# A minibinder interface with a DUF7660 domain-containing protein

Target, a DUF7660 domain-containing protein or one domain of it: MELHERLGAVRDSASFLEFARALARDHATSSDWENTTPGAFLEGAIAWAQDSDFGLSQGLASSNPWQQFAVFLYCGKLYE

Starting minibinder, 93 residues: RRPRDYRLIVENLTPDQPRPRIIDLGPAIFVAEDGRVRMIRGPSAPLSIPTLLDVRRAARRLVRAMGDRDEAAVEIEDPYGNRLRVRLTLLAQ

A model of the two together, with the target as the first chain:
């Protein structure tokens, strides 16, 4: 299952953790990361959250905060 | 320095569609600081978040590479396998 497919399936803590493990593997195997230090990763995720009202302006639902948290992590990879 | 304002257009080039879908994302504003380019204002678009992030990255890379040109484009593949052309055109002042 691809990383973006796991992201779309997040709905609870179990599926969130499955996504987080996939993201960690992606970091170890992929060369396309823009934010390669822990600080840059967190600042990228924070910037996305501030810019998008934690994804609500981009179609995420407040009824699924687990997916909001997962997109936060996903954006840490390459949001600048 | 001064923000640069571009028109951002995404074309869907995926071969199995009857014709390319063109999405005009409107103005996108970038600043260059310390050798980095950031999009400080960008579109809210009917693109999935993973695709939108890839488009944003492609656009920042185009701005870094454009030099004096007022138009540039690049083809990318989004996470869903769609082939996309990302195009910037400098907006007249």
């Amino acid at each position: 299952m691809e990383l973006h497919e796991r992201l779309g399936a997040v709905r609870d803590s179990a599926s969130f953790l499955e996504f987080a493990r996939a993201l960690a593997r992606d970091h170890a195997t992929s060369s396309d990361w823009e934010n390669t230090t822990p600080g840059a990763f967190l600042e990228g995720a924070i910037a996305w959250a501030q810019d998008s009202d934690f994804g609500l302006s981009q179609g995420l639902a407040s009824s699924n905060p687990w997916q909001q948290f997962a997109v936060f992590l996903y954006c840490g990879k390459l949001y600048e | 320095r001064r923000p640069r304002d571009y028109r951002l257009i995404v074309e869907n080039l995926t071969p199995d569609q009857p014709r390319p879908r063109i999405i005009d994302l409107g103005p996108a504003i970038f600043v260059a600081e310390d050798g980095r380019v950031r999009m400080i204002r960008g579109p809210s678009a009917p693109l999935s978040i993973p695709t939108l992030l890839d488009v944003r990255r492609a656009a920042r890379r185009l701005v870094r590479a454009m030099g004096d040109r007022d138009e540039a484009a690049v083809e990318i593949e989004d996470p869903y396998g769609n082939r996309l052309r990302v195009r910037l055109t400098l907006l007249a002042q």

The site combined a largely hydrophobic patch (target Leu60, Val71, Tyr74, Cys75, Leu78 and Tyr79) with acidic loop residues (target Asp32, Glu34 and Glu80). The binder's first helix laid Ile49, Pro50 and Leu53 on the patch and turned Arg56, Arg57, Arg60 and Arg61 toward the acidic loops. Pro79 and Tyr80, in a binder loop, rested against target His4.

None of these binders was made or assayed, so all structures and binding outcomes are predictions. Each round applied replacements to the best design so far, and they were carried forward only where stated. Residues belong to the binder unless marked as the target's.

## The binder helix and the loop beside target His4

Round 1 tried D54Y/G67E/P79V/V86A, and predicted affinity stayed about level. On the helix, Asp54 had only grazed target Leu78, whereas Tyr54 lay against it and hydrogen-bonded to target Asp32. Val79 met target His4 as proline had, and positions 67 and 86 made no lasting contact. The added interactions brought no evident benefit, and the starting design was retained.

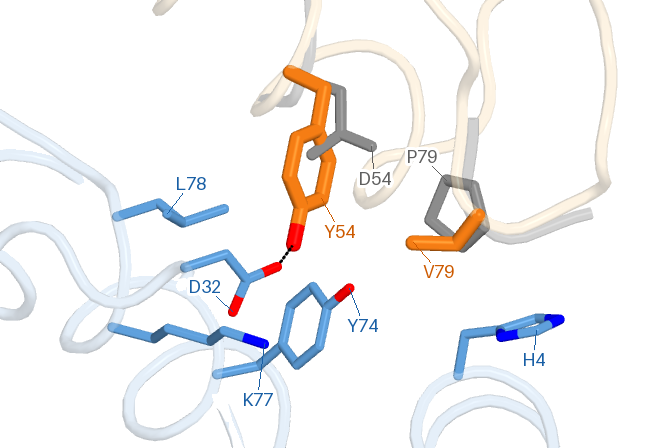
D54Y/P79V near target His4, Asp32 and Leu78, with old side chains in gray, new ones in orange and target residues in blue. Dashes in these pictures mark polar contacts in a single prediction; the text counts only contacts that most of the models share.

Round 2, I49H/Y80H, gave a large predicted loss. Ile49 had nestled among target Gln58, Leu60 and Val71, and Tyr80 had leaned on target His4. The variant could not be placed reliably on the target. A polar imidazole probably suited the aliphatic surroundings of position 49 poorly, although either histidine could have been responsible.

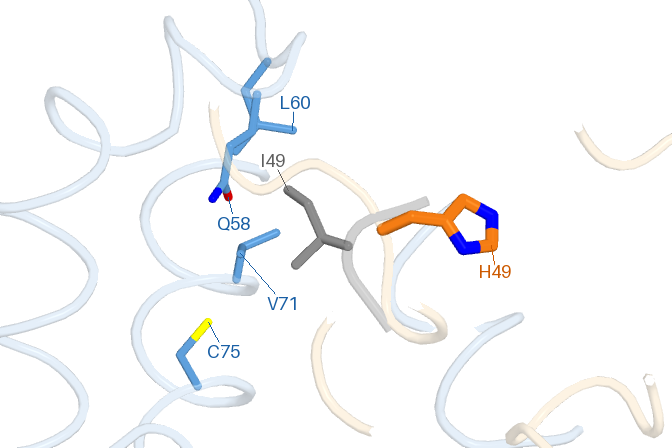
I49H, with the variant laid onto the earlier design's pose, beside target Gln58, Leu60, Val71 and Cys75.

With L53M/R56Y in round 3, predicted affinity rose. Met53 covered target Tyr74, Cys75, Leu78 and Tyr79, as leucine had. Tyr56 stayed against target Tyr79 but lacked arginine's hydrogen bond to the backbone of target Glu80. Arg57 moved its salt bridge from target Glu34 to target Asp32 and reached target Leu78, while Arg64 paired with target Glu80. A flexible methionine and an aromatic ring may together have fitted this tyrosine-rich surface more closely. Both were carried forward.

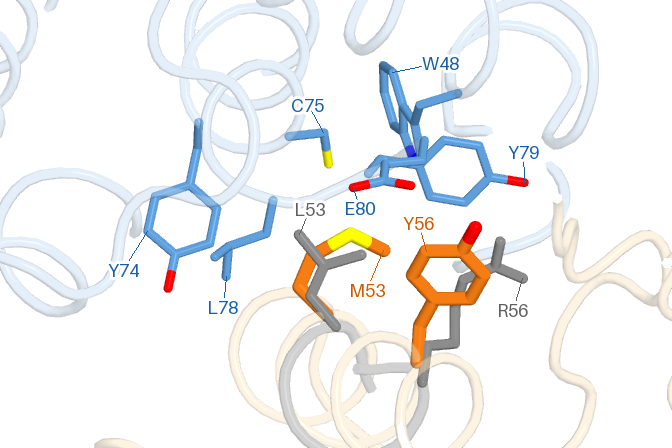
L53M/R56Y among target Tyr74, Cys75, Leu78, Tyr79 and Glu80.

In round 4, I49L/L52A/M53A/R61V came out far behind in the prediction. Ile49 and Met53 had covered the hydrophobic patch, Leu52 had touched target Gln58, and Arg61 had paired with target Glu34. No dependable binding mode emerged. The alanines removed nonpolar bulk and the valine removed a charge, which plausibly left the helix too little grip.

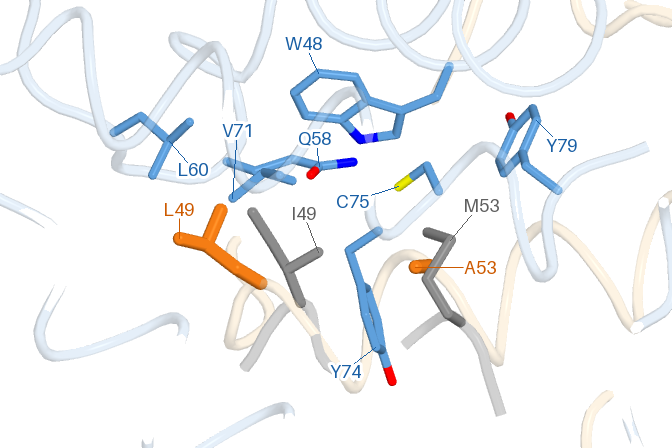
I49L/M53A with target Trp48, Gln58, Val71, Tyr74 and Tyr79.

Round 5 introduced M39N/P50M, and predicted affinity fell sharply. Met39, on a strand, had only brushed target Asp51 and Tyr79, while Pro50 had sat against target His4 and Tyr74. The new complex was too uncertain to read. Methionine may have been too long for the space the compact proline occupied, though the strand replacement could also have contributed.

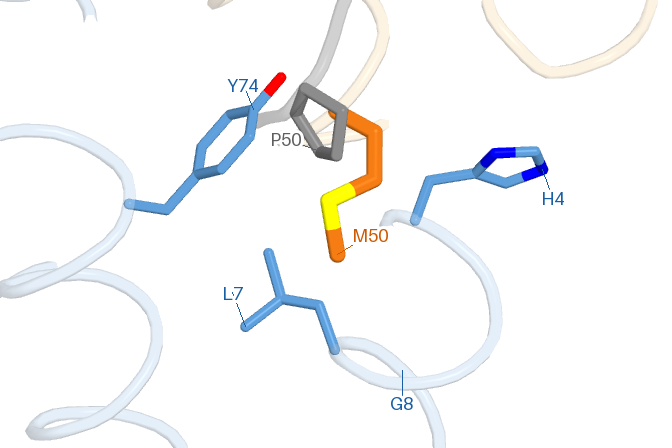
P50M beside target His4, Leu7, Gly8 and Tyr74.

V55I/P79L, in round 6, produced a predicted gain. Helix position 55 had no persistent target contact before or after, and Leu79 took over proline's place against target His4. Elsewhere, Tyr56 gained a hydrogen bond to the backbone of target Glu80, and Arg57 replaced Arg61 in a salt bridge with target Glu34. The edited residues' own contacts did not explain the gain, which may have reflected a small shift of the helix. This became the best design so far.

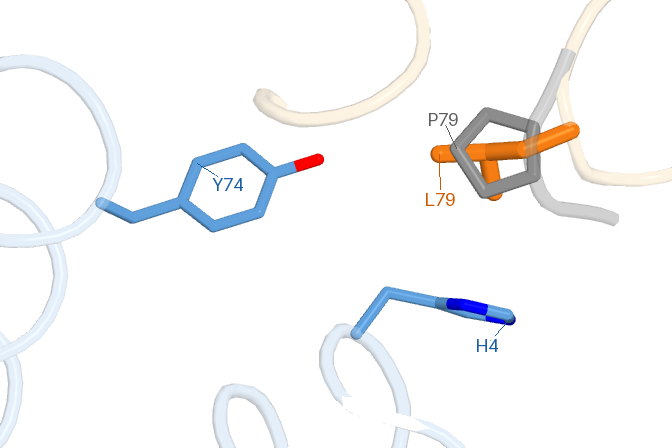
P79L next to target His4 and Tyr74.

The predicted effect of L25F/L79P in round 7 was strongly negative. Pro79 still met target His4, and strand position 25 remained outside the interface. Arg61 regained target Glu34, but Arg38 lost a salt bridge to target Asp51, the Met39 backbone lost a hydrogen bond to target Tyr79, and Tyr56 lost its bond to target Glu80. The bulkier Phe25 may have disturbed the binder's own packing, but it was not tested alone.

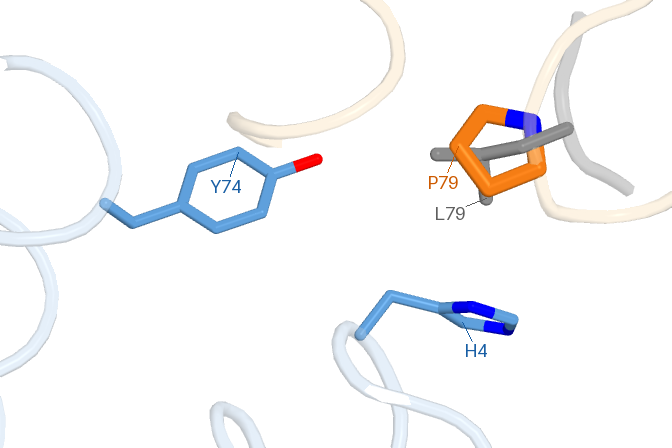
L79P alongside target His4 and Tyr74.

## The helix and the strand facing target Asp51 and Glu80

Round 8 applied M53L/Y56R, and the variant was predicted to bind much more weakly. Leu53 touched the same residues as methionine, and Arg56 kept tyrosine's contacts while adding a hydrogen bond to target Tyr79. Although Arg36 gained a salt bridge to target Glu80, the strand's links from Arg38 to target Asp51 and from Met39 to target Tyr79 disappeared, and Arg57 left target Leu78. As in round 3, the methionine and tyrosine pair seemed to support neighboring contacts.

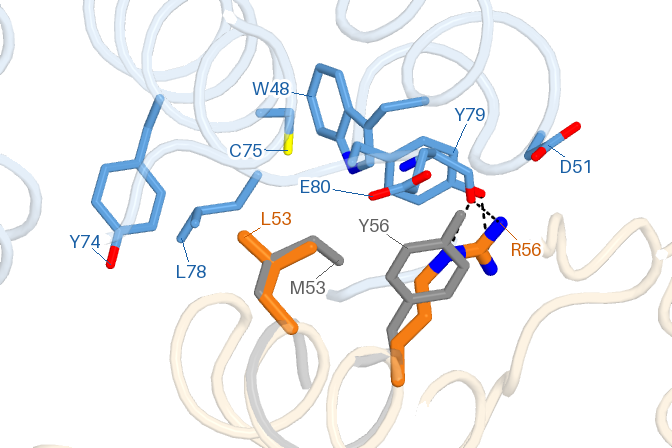
M53L/Y56R with target Asp51, Tyr74, Leu78, Tyr79 and Glu80.

Round 9, I40L/R41I, brought a large predicted loss. Ile40 had rested on target Asp51, which Leu40 scarcely reached. In the following loop, Arg41 had lacked a stable partner, and Ile41 only skimmed target Ser57 and Gln58. Arg61 regained target Glu34. A beta-branched isoleucine may have held the strand better than leucine, but the small contact changes did not explain the size of the loss.

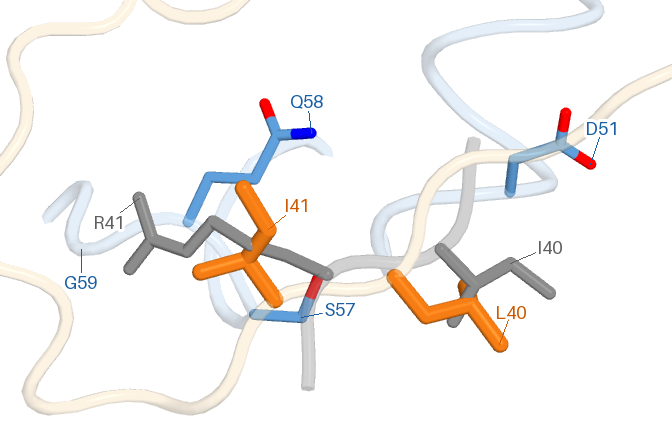
I40L/R41I near target Asp51, Ser57 and Gln58.

Predicted affinity fell with I40N/L52N in round 10. Close contact dwindled to a light touch at both positions, with target Asp51 for residue 40 and target Gln58 for residue 52. The Val37 backbone newly bonded to target Glu80, and Arg38 settled against target Ala47 and Tyr79. These additions apparently did not make up for exchanging nonpolar side chains for smaller amides.

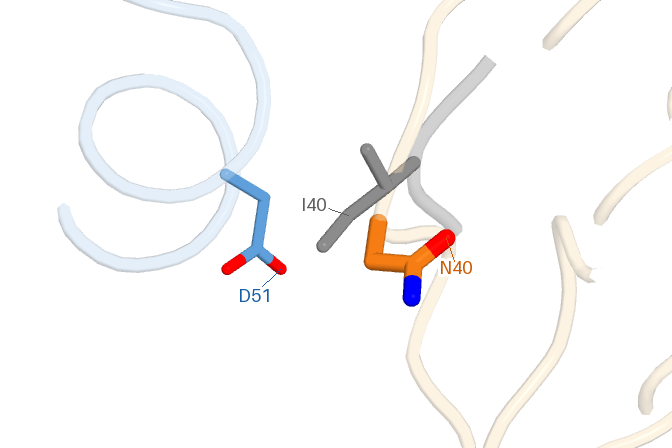
I40N beside target Asp51.

In round 11, R36V/I49V had a strongly negative predicted effect. Arg36, on the strand, had hydrogen-bonded to the backbone of target Glu80, and Ile49 had filled the space by target Gln58, Leu60 and Val71. The variant found no trustworthy position on the target. Valine could neither supply arginine's side-chain bond nor reach as far as isoleucine, and either shortfall may have mattered.

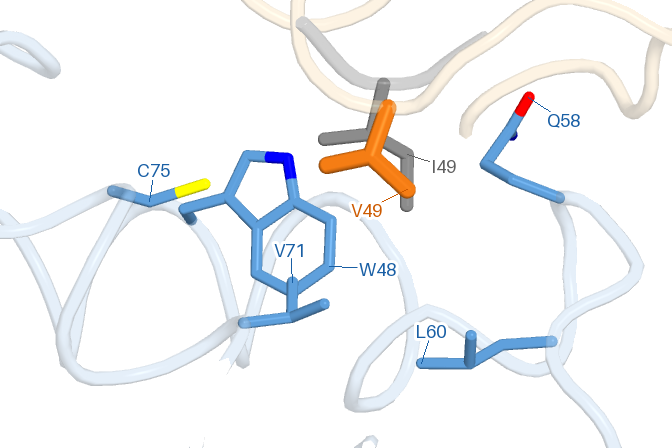
I49V among target Trp48, Gln58, Leu60 and Val71.

Round 12 tested I40Y/R60K, which came out behind in the prediction. Despite its size, Tyr40 made less contact with target Asp51 than isoleucine had. On the helix, Lys60 preserved the salt bridges to target Glu34 and Glu80 but no longer lay against the former, while Arg41 picked up target Ser57. Lysine may have matched arginine's charge without replacing its broad guanidinium surface, or the cost may have come from position 40.

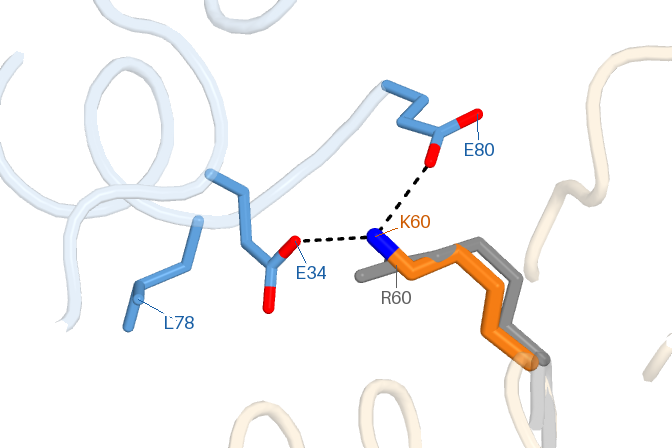
R60K with target Glu34, Leu78 and Glu80.

R41D/Y56H, in round 13, was predicted to bind more weakly. Unlike arginine, Asp41 came faintly into contact with target Asp51, bringing like charges close. His56 remained against target Tyr79 but lacked the hydrogen bond to the backbone of target Glu80, and Arg57 slipped off target Leu78. Charge repulsion and histidine's shorter reach were both plausible causes.

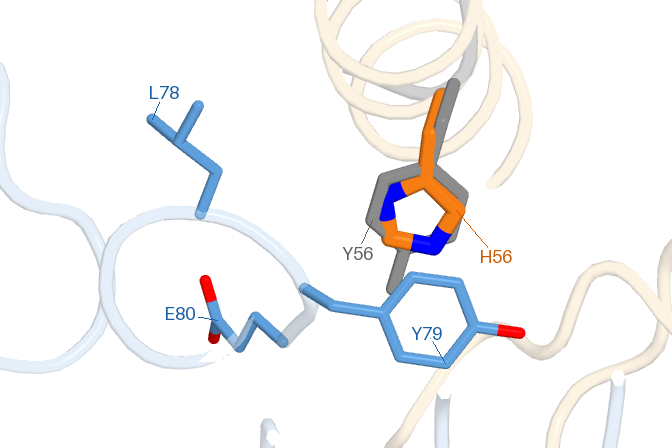
Y56H near target Leu78, Tyr79 and Glu80.

After M53Q/Y56R in round 14, predicted affinity fell steeply. Met53 had occupied the hydrophobic patch and Tyr56 had engaged target Tyr79 and Glu80, but the variant's contacts could not be assigned with confidence. Glutamine is close to methionine in length, yet its amide was probably costly to bury there. Arg56 had also featured in the predicted loss of round 8, so glutamine could not take all the blame.

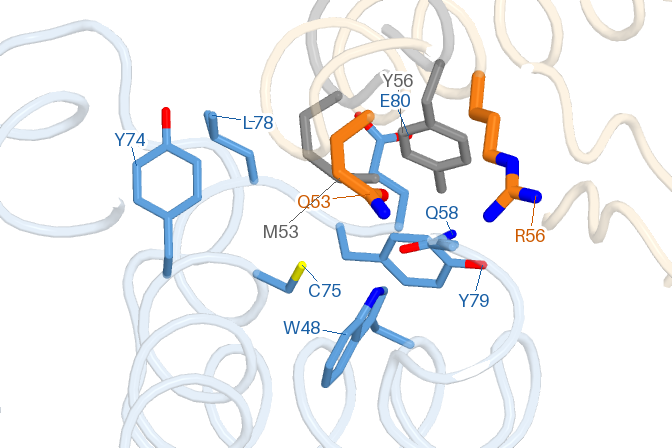
M53Q/Y56R amid target Trp48, Tyr74, Cys75, Leu78 and Tyr79.

## The loop and helix around target Gln58

Round 15 combined A32D/R41Q/R69A/L79P, and the variant was predicted to bind more tightly. Gln41 hydrogen-bonded to target Gln58, where arginine had made no lasting contact. Binder positions 32 and 69 stayed clear of the target, and Pro79 met target His4 as leucine had. Met53 now reached target Trp48, and Arg61 took over Arg57's salt bridge to target Glu34, while Ile49 left target Leu60 and Arg64 lost target Glu80.

The neutral amide's new bond offered the most direct explanation, though no replacement was isolated. Proline's return also suggested that Phe25 had been the likelier problem in round 7. All four replacements were kept.

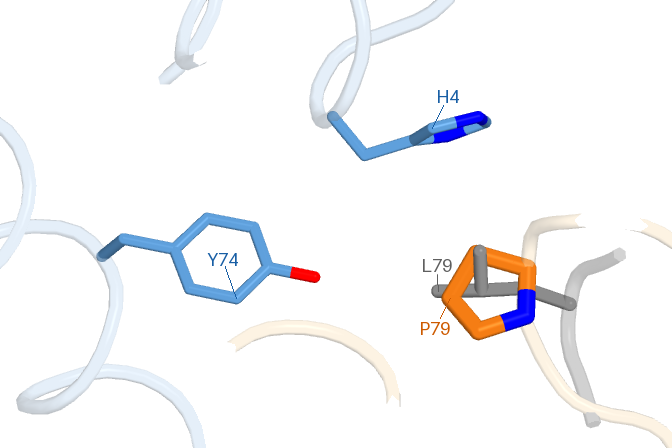
L79P by target His4 and Tyr74.

In round 16, Q41D/M53L gave a predicted loss. Asp41 gave up the bond to target Gln58, and Leu53 touched target Leu78 but missed target Trp48. Arg36 lost a salt bridge to target Asp51, although Ile49 regained target Leu60 and Arg64 regained target Glu80. The outcome fitted earlier hints that methionine's reach helped and that an acid at position 41 did not.

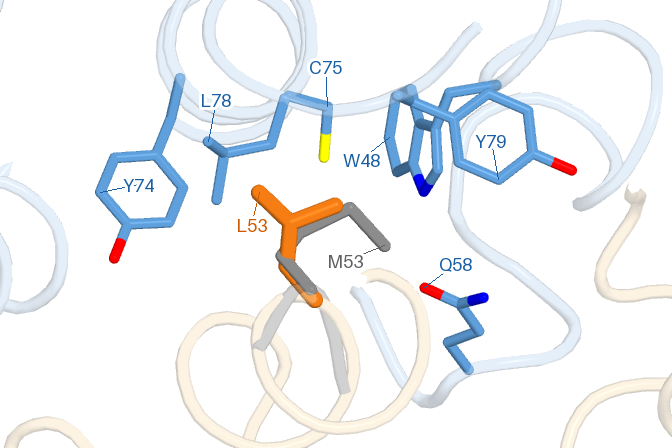
M53L among target Trp48, Tyr74, Cys75, Leu78 and Tyr79.

G42Y/P50W, in round 17, came out far behind in the prediction. Loop residue 42 only grazed target Ser57 in either form. Trp50 kept target His4 but traded target Tyr74 for target Leu7 and Val71. Ile49 shifted from target Val71 to target Leu60, and Arg36 lost its links to target Asp51 and Glu80, though Val37 and Arg64 found new polar partners. The large indole may have displaced the helix, echoing round 5, and losing glycine may have strained the loop.

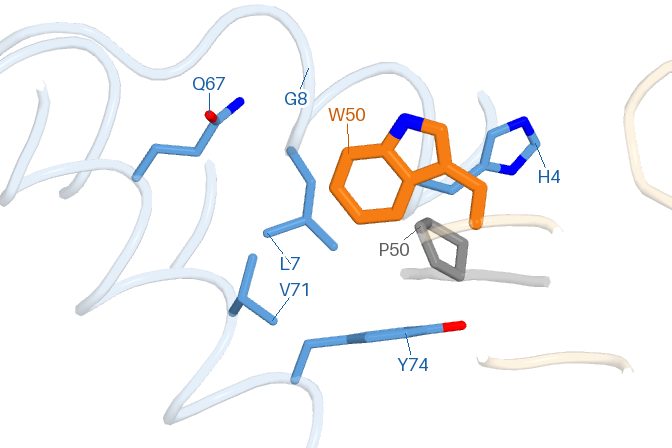
P50W beside target His4, Leu7, Val71 and Tyr74.

Round 18 tried Q41H/R60G, and the predicted loss was large. His41 lay against target Gln58 without the hydrogen bond, and Gly60 lost all of arginine's contact with target Glu34 and Glu80. Arg64 paired with target Glu80, but Arg36 lost its bond there, and both Arg36 and Ile40 withdrew from target Asp51. Glycine probably hurt by removing a well-placed charge and loosening the helix, although His41 may have shared the cost.

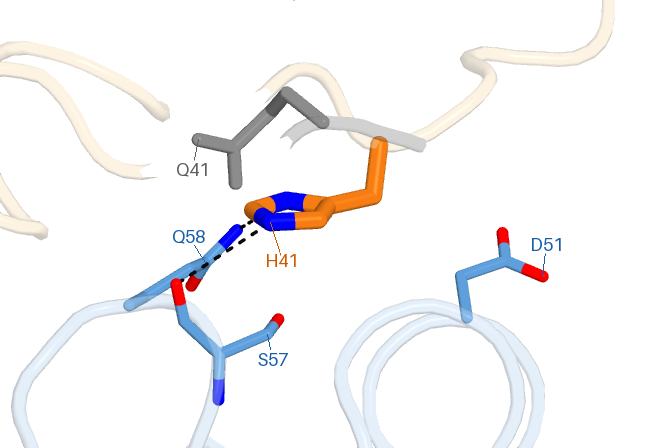
Q41H near target Asp51, Ser57 and Gln58.

## The whole interface

The best design overall came from round 15: RRPRDYRLIVENLTPDQPRPRIIDLGPAIFVDEDGRVRMIQGPSAPLSIPTLMDIYRAARRLVRAMGDADEAAVEIEDPYGNRLRVRLTLLAQ

It differed from the start by A32D/R41Q/L53M/V55I/R56Y/R69A and was predicted to bind far more tightly, with a confidently modelled interface.

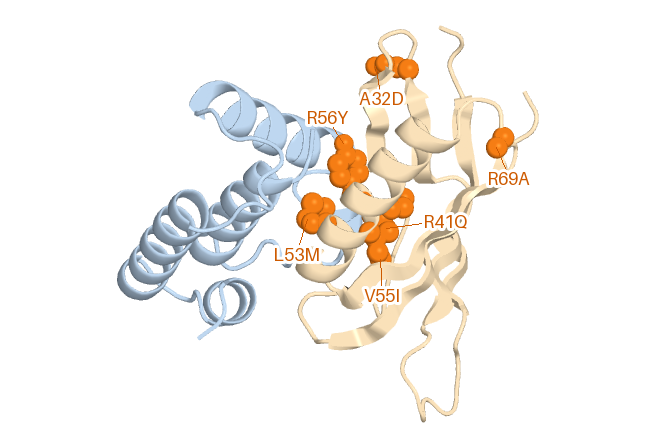
The whole final complex, with the target in pale blue, the binder in pale orange and side chains that differ from the start as orange spheres.

The predictions favored a helix with closely fitted nonpolar side chains: Ile49 against target Gln58 and Val71, a compact Pro50 against target His4 and Tyr74, Leu52 by target Gln58, and a long, flexible Met53 among target Trp48, Tyr74, Cys75 and Tyr79. Further along, they favored an aromatic Tyr56 on target Tyr79, with arginines at 57, 60 and 61 facing target Asp32, Glu34 and Glu80.

Beside the helix, the preferred model placed Arg36, Arg38 and Ile40 at target Asp51, bonded the Met39 backbone to target Tyr79, and offered the neutral amide of Gln41 to target Gln58. Pro79 and Tyr80 covered target His4, with position 79 appearing to accept valine or leucine too.

The predictions disfavored polar or smaller residues at 49, 52 and 53, bulk at 50, arginine or histidine at 56, an acid at 41, and the loss of Ile40 or Arg60. Because every round changed several residues together, these single-position preferences remain inferences.